Client: The target is PTS cellobiose transporter subunit IIA, from Anaerolineaceae.

Target sequence: MGASWQTISTNKHSILMKEGRGKMSDNLEVIAMEIIVHAGNAKAEAYEALKYAKKNDYSKVDELLSKAEDENVAAHKIHLQLLGLTEEFKSINEQLLVTHAMDTMMTTMSEINLIRELIDLYKEKAR

Starting minibinder: SEEERVIAYAKMLIRRIGGDLDRAERIVRLAIEAAKANGSSDRTISVLERMLDFVLEQKRAQQ

Predicted structure:
Amino acid sequence: MGASWQTISTNKHSILMKEGRGKMSDNLEVIAMEIIVHAGNAKAEAYEALKYAKKNDYSKVDELLSKAEDENVAAHKIHLQLLGLTEEFKSINEQLLVTHAMDTMMTTMSEINLIRELIDLYKEKAR
Amino acid sequence: SEEERVIAYAKMLIRRIGGDLDRAERIVRLAIEAAKANGSSDRTISVLERMLDFVLEQKRAQQ
């Protein structure tokens, strides 16, 4: 995703014309903010679950991890919307915001996987 | 803290769009409506709404 895409690949001009009258760049920022918030909530919920596991209290761990997964899924679904907008990147600042959203989503996926493994280790130690 | 996350997200948005607080408000309001339409969690909607509060507070301080 390094280069700016200038060509609209579809001929759905009525939808694009409504969005393109000064709202096209805002669509990217809206999508990016949704991804960032969802990924941030997923991460916060997973770390909260780890906090409980560290205290040998597993009463809320499954619920928190389920909420984290739901938020992570939501971020992924919204990420698919960016695939349809790649030809609309206009500036380096738009690209940097989208890149940040993608980095946040990808690092969140990795962190949640590691947090699950850490929680499993705490469960083994508590036996 | 979650409040620190909210402020960080709002400040990052404002910086990336060149400090245009009217545009930041519009983007956050659209994100709230998109999140509601998508059935996003109460926590997600709450974070976005608190981002809006921060942006509105910045606009008042600028006046």

Consultant: Every structure and outcome here is predicted, and none is measured.

Client: The first round changes binder arginine 16 to glutamine and alanine 35 to tryptophan. What happens?

Consultant: Arg16, in helix 1, rests against target Leu96, while Ala35, in helix 2, grazes target Glu34. The pair scores far below the start, with no reliable placement on the target. Lost packing or added bulk could be responsible. The start remains the working design.

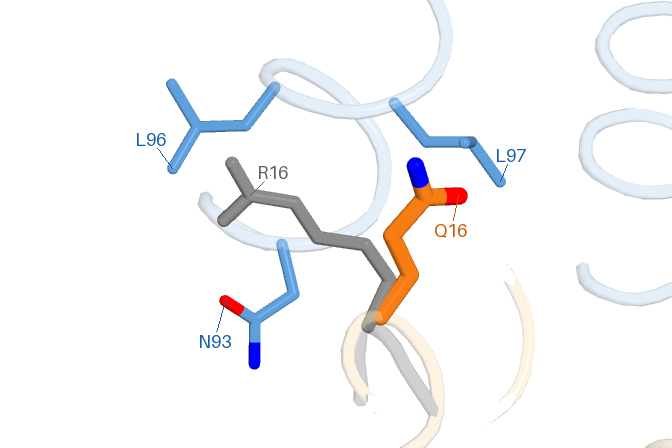
Arginine 16 to glutamine, overlaid on the earlier pose, with the old side chain gray, the new orange, and target Asn93, Leu96 and Leu97 blue. Here and below, any dashes link polar atoms that lie close in one sampled model; a bond that most other predictions lack is treated as absent in the text.

Client: What about arginine 23 to tyrosine with alanine 34 to tyrosine, in helix 2?

Consultant: Arg23 forms salt bridges with target Asp26 and Glu29 and hydrogen-bonds to Ser25; Ala34 brushes target Glu34. The modelled interface deteriorates sharply, and the pose is uncertain. Removing a positive charge beside acidic residues may hurt, as may crowding at position 34.

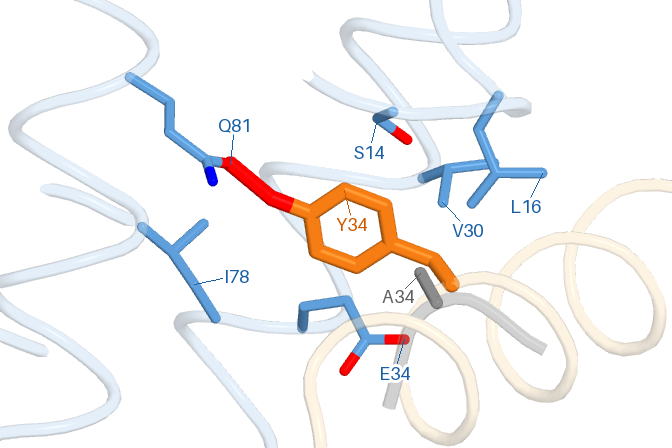
Alanine 34 to tyrosine, with target Val30, Glu34, Ile78 and Gln81.

Client: And valine 47 to tyrosine, in helix 3?

Consultant: Val47 sits against target Val37. This variant ranks far lower and has no dependable pose. The aromatic ring is probably too large for this hydrophobic contact.

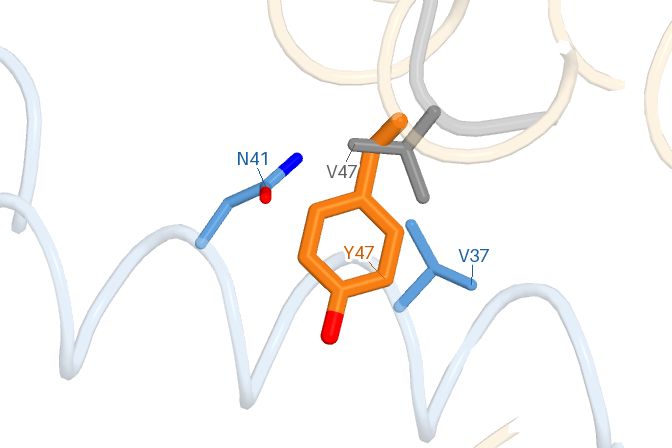
Valine 47 to tyrosine, with target Val37 and Asn41.

Client: How does alanine 61 to leucine fare?

Consultant: Ala61, near the end of helix 3, makes no lasting target contact. The mutation is far inferior by the score. Leucine makes none either, so the contacts leave this unexplained.

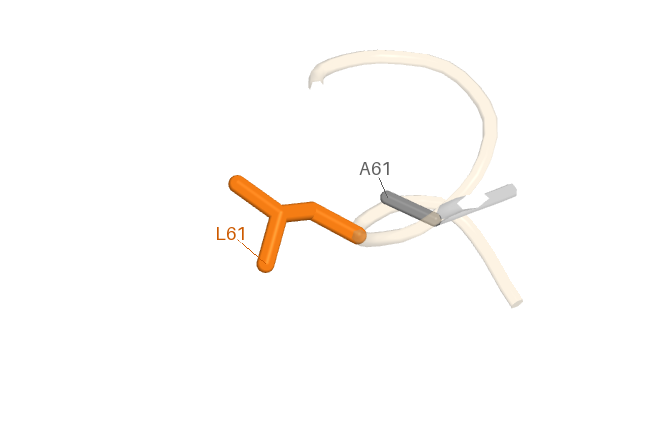
Alanine 61 to leucine, with no target residue nearby.

Client: What follows from alanine 34 to serine with serine 40 to alanine?

Consultant: Ala34 brushes target Glu34, and Ser40, in the loop after helix 2, hydrogen-bonds to target His38. The modelled interface improves, and this becomes the working design. Ser34 hydrogen-bonds to target Glu34, Ala40 only grazes His38, and binder Arg23 gains a salt bridge to target Glu94. A small hydroxyl plausibly suits the Glu34 carboxylate, though neither mutation can be credited alone.

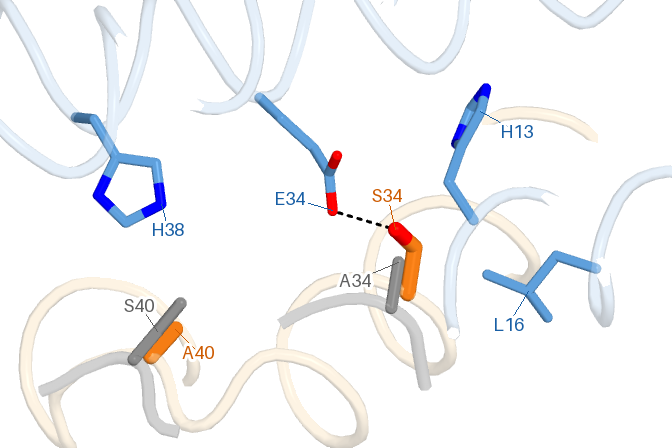
Alanine 34 to serine and serine 40 to alanine, with target Glu34 and His38.

Client: What about glycine 39 to tyrosine, in that loop?

Consultant: Gly39 has no regular target partner. The variant scores far below the working design. Tyrosine finds no partner, while binder Arg16, Arg23 and Arg43 lose contacts with target Leu96, Glu94 and Glu48, respectively. The loop may need glycine's backbone freedom to position the helices.

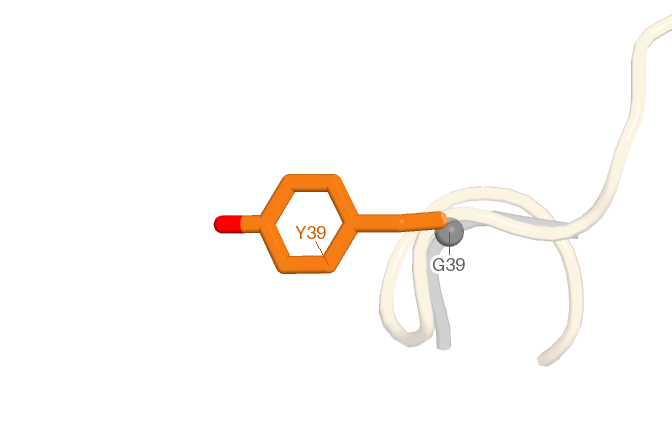
Glycine 39 to tyrosine, with no target residue nearby.

Client: And tyrosine 9 to lysine with valine 47 to aspartate?

Consultant: Tyr9, in helix 1, covers target Ile36 and Val37, and Val47 also meets Val37. The pair ranks far lower, leaving the pose unresolved. Burying charges against this hydrophobic patch is probably costly.

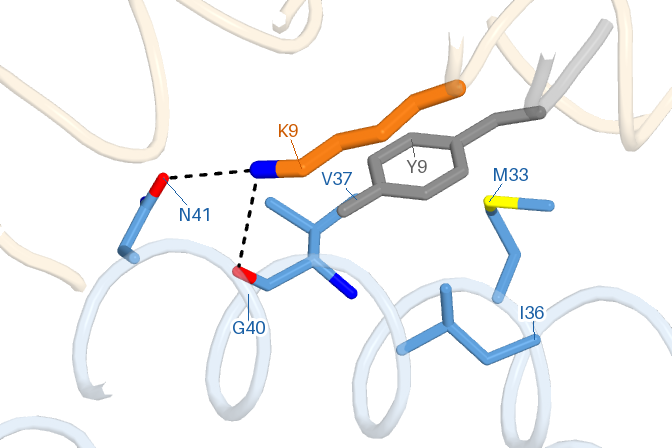
Tyrosine 9 to lysine, with target Met33, Ile36 and Val37.

Client: This round changes alanine 40 to asparagine. How does it compare?

Consultant: Ala40 lightly touches target His38. The modelled interface deteriorates greatly, and no trustworthy pose emerges. Since serine and alanine are both accommodated, the loop may need a small residue here.

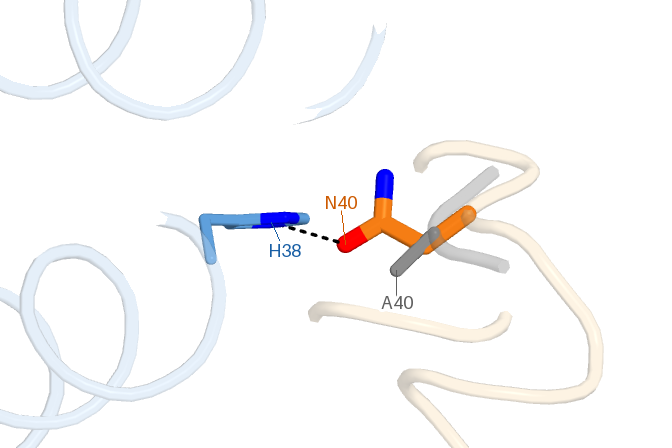
Alanine 40 to asparagine, with target His38.

Client: What about glutamate 33 to leucine with methionine 51 to tryptophan?

Consultant: Binder Glu33, in helix 2, has no persistent target contact; Met51, in helix 3, lies against target Met33. By the score, the pair is far inferior, and its placement is uncertain. Tryptophan may crowd Met33, although the leucine could also contribute.

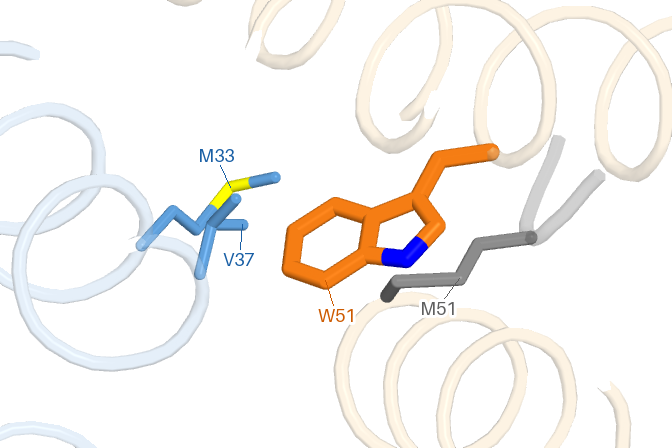
Methionine 51 to tryptophan, with target Met33 and Val37.

Client: And asparagine 38 to lysine, at the end of helix 2?

Consultant: In the working design, Asn38 only skims target Lys12 and Gln81. The mutation ranks higher and is carried forward. Lys38 forms a salt bridge with target Glu34 and leans on Ile78. Lysine likely suits both, offering a positive tip to the acid and a hydrocarbon stem to the isoleucine.

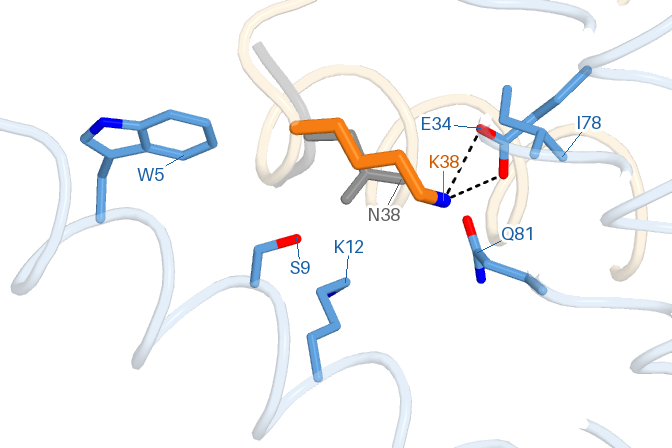
Asparagine 38 to lysine, with target Lys12, Glu34, Ile78 and Gln81.

Client: What does leucine 48 to phenylalanine do in helix 3?

Consultant: Leu48 contacts target Val37. The variant scores about level with the working design and is not kept. The ring reaches target Met33, Glu34 and Val37, and hydrogen bonds to Glu34 and Gln81 appear elsewhere. However, binder Thr44 loses its bond to target His38 and binder Met51 leaves Met33, so gains and losses may cancel.

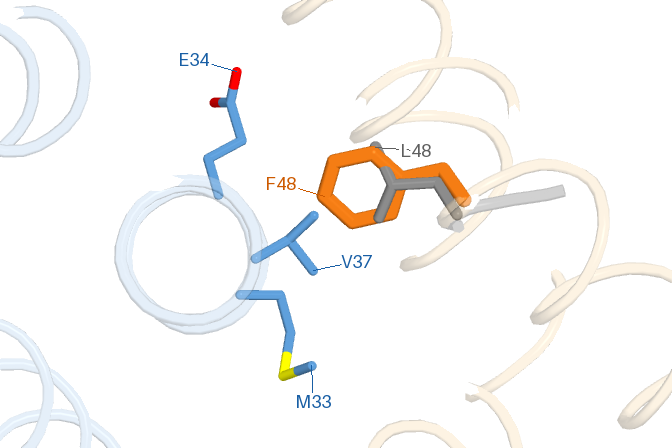
Leucine 48 to phenylalanine, with target Met33, Glu34 and Val37.

Client: And isoleucine 32 to threonine, in helix 2?

Consultant: Ile32 makes no sustained target contact. The ranking hardly moves, and the working design stands. Threonine also lacks a partner, which may explain the tie.

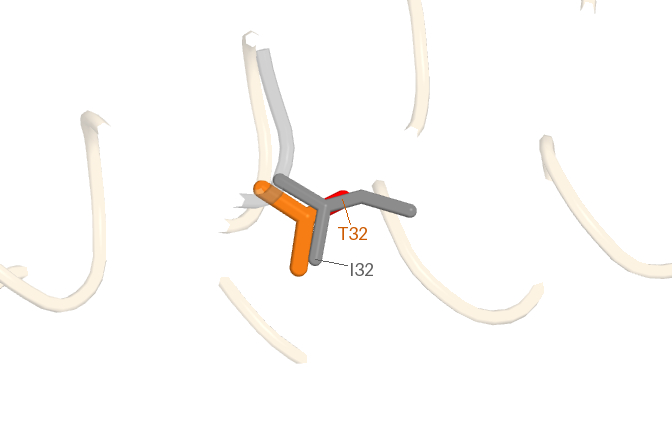
Isoleucine 32 to threonine, with no target residue nearby.

Client: How about glutamate 2 to aspartate with aspartate 42 to glutamate?

Consultant: These sit in helices 1 and 3, without stable target contacts. The score is essentially unchanged, so neither is adopted. Both stay acidic and unengaged, plausibly why little changes, although binder Arg5 adds packing against target Asn41 and binder Lys38 bonds to target Gln81.

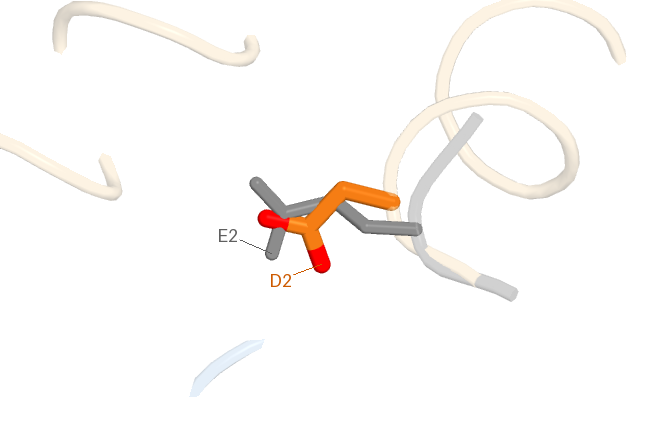
Glutamate 2 to aspartate, with no target residue nearby.

Client: What happens with methionine 51 to phenylalanine?

Consultant: Met51 rests on target Met33. The modelled interface deteriorates markedly. Phenylalanine keeps that contact and others appear, but binder Arg5, Tyr9 and Met12 lose contacts with target Asn41, Val37 and Met33, respectively. A rigid ring may displace helix 1 where flexible methionine fits, consistent with the tryptophan round.

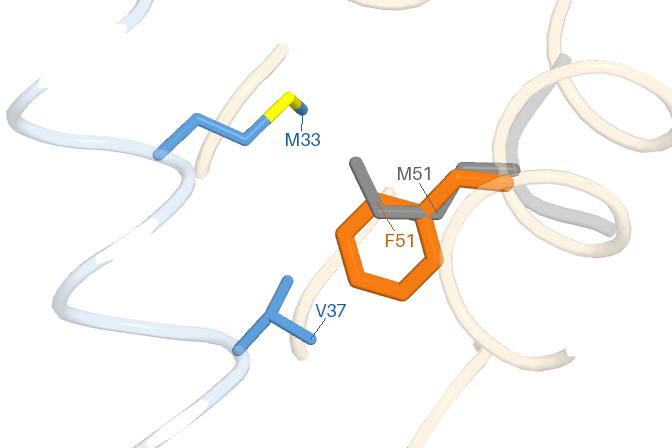
Methionine 51 to phenylalanine, with target Met33 and Val37.

Client: And methionine 12 to leucine, in helix 1?

Consultant: Met12 nestles against target Met33, Leu97 and His100. The two designs rank about equally, and methionine stays. Leucine keeps Leu97 and His100 but not Met33, while binder Arg16 picks up target Asn93. Either hydrophobic side chain seems adequate.

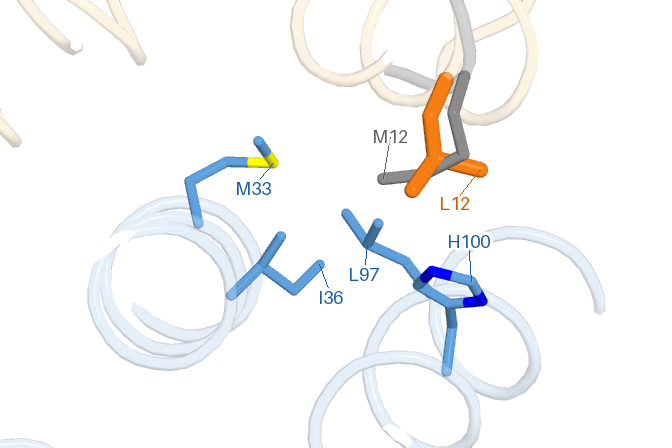
Methionine 12 to leucine, with target Met33, Leu97 and His100.

Client: What about arginine 16 to leucine with alanine 40 to tyrosine?

Consultant: Arg16 lies along target Leu96 and Leu97, and Ala40 grazes target His38. The pair scores far below the working design. Leu16 keeps Leu97 and makes a backbone hydrogen bond to target Asn93. Tyr40 presses on target His38 and Ile78, while binder Lys38 loses Ile78. Tyrosine may displace the lysine, but the mutations' effects cannot be separated.

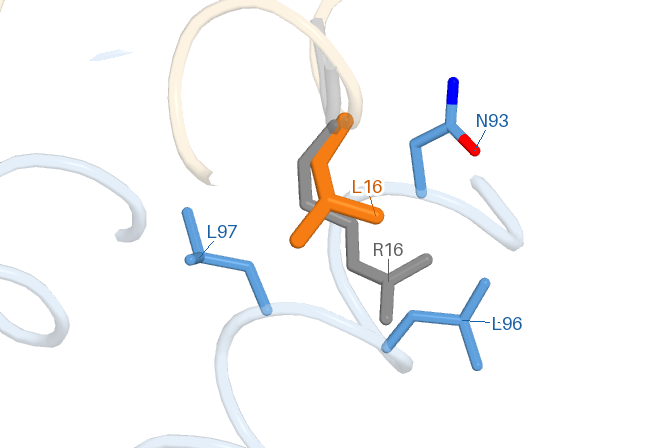
Arginine 16 to leucine, with target Asn93, Leu96 and Leu97.

Client: And arginine 5 to lysine with glutamate 33 to aspartate?

Consultant: Arg5, in helix 1, hydrogen-bonds to target Asn41; binder Glu33 has no regular target partner. This variant ranks lower. Neither new residue holds a target contact, and binder Thr44 loses its bond to target His38. Lysine may lack arginine's reach, though the aspartate could matter too.

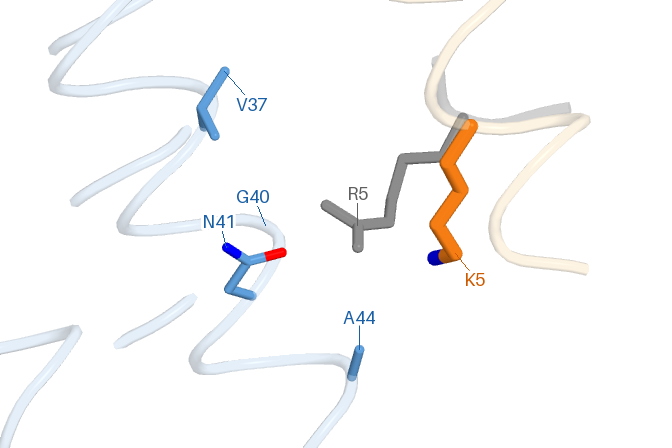
Arginine 5 to lysine, with target Val37, Asn41 and Ala44.

Client: Which design is best overall?

Consultant: The one carrying alanine 34 to serine, serine 40 to alanine and asparagine 38 to lysine. It ranks far higher than the start, with a confidently predicted interface.

Final sequence: SEEERVIAYAKMLIRRIGGDLDRAERIVRLAIESAKAKGASDRTISVLERMLDFVLEQKRAQQ

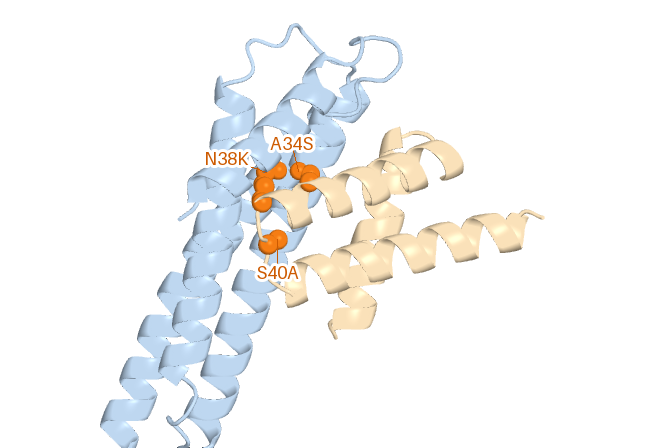
The final complex, with the target pale blue, the binder pale orange and the mutated side chains as orange spheres.

Client: What does this target want from a binder?

Consultant: The predictions favor a hydrophobic center, with binder Tyr9, Met12, Leu13, Val47, Leu48 and Met51 covering target Met33, Ile36, Val37 and Leu97, and binder Ile27 and Leu30 on target Val30. Around it, they favor positive side chains facing acids: binder Arg23 and Arg26 at the target's Asp26 and Glu29 patch, binder Arg43 at target Glu45 and Glu48, and binder Lys38 at target Glu34, supported by the hydroxyl of Ser34. Binder Arg5, Ser41 and Thr44 supply hydrogen bonds across target His38, Asn41 and Glu71.

They also favor keeping binder Gly39, Ala61 and a small residue at 40, and avoiding aromatic rings at 47 and 51. Charges in the hydrophobic center and replacements for Arg5, Arg16 or Arg23 look unfavorable too, though that evidence comes only from paired mutations.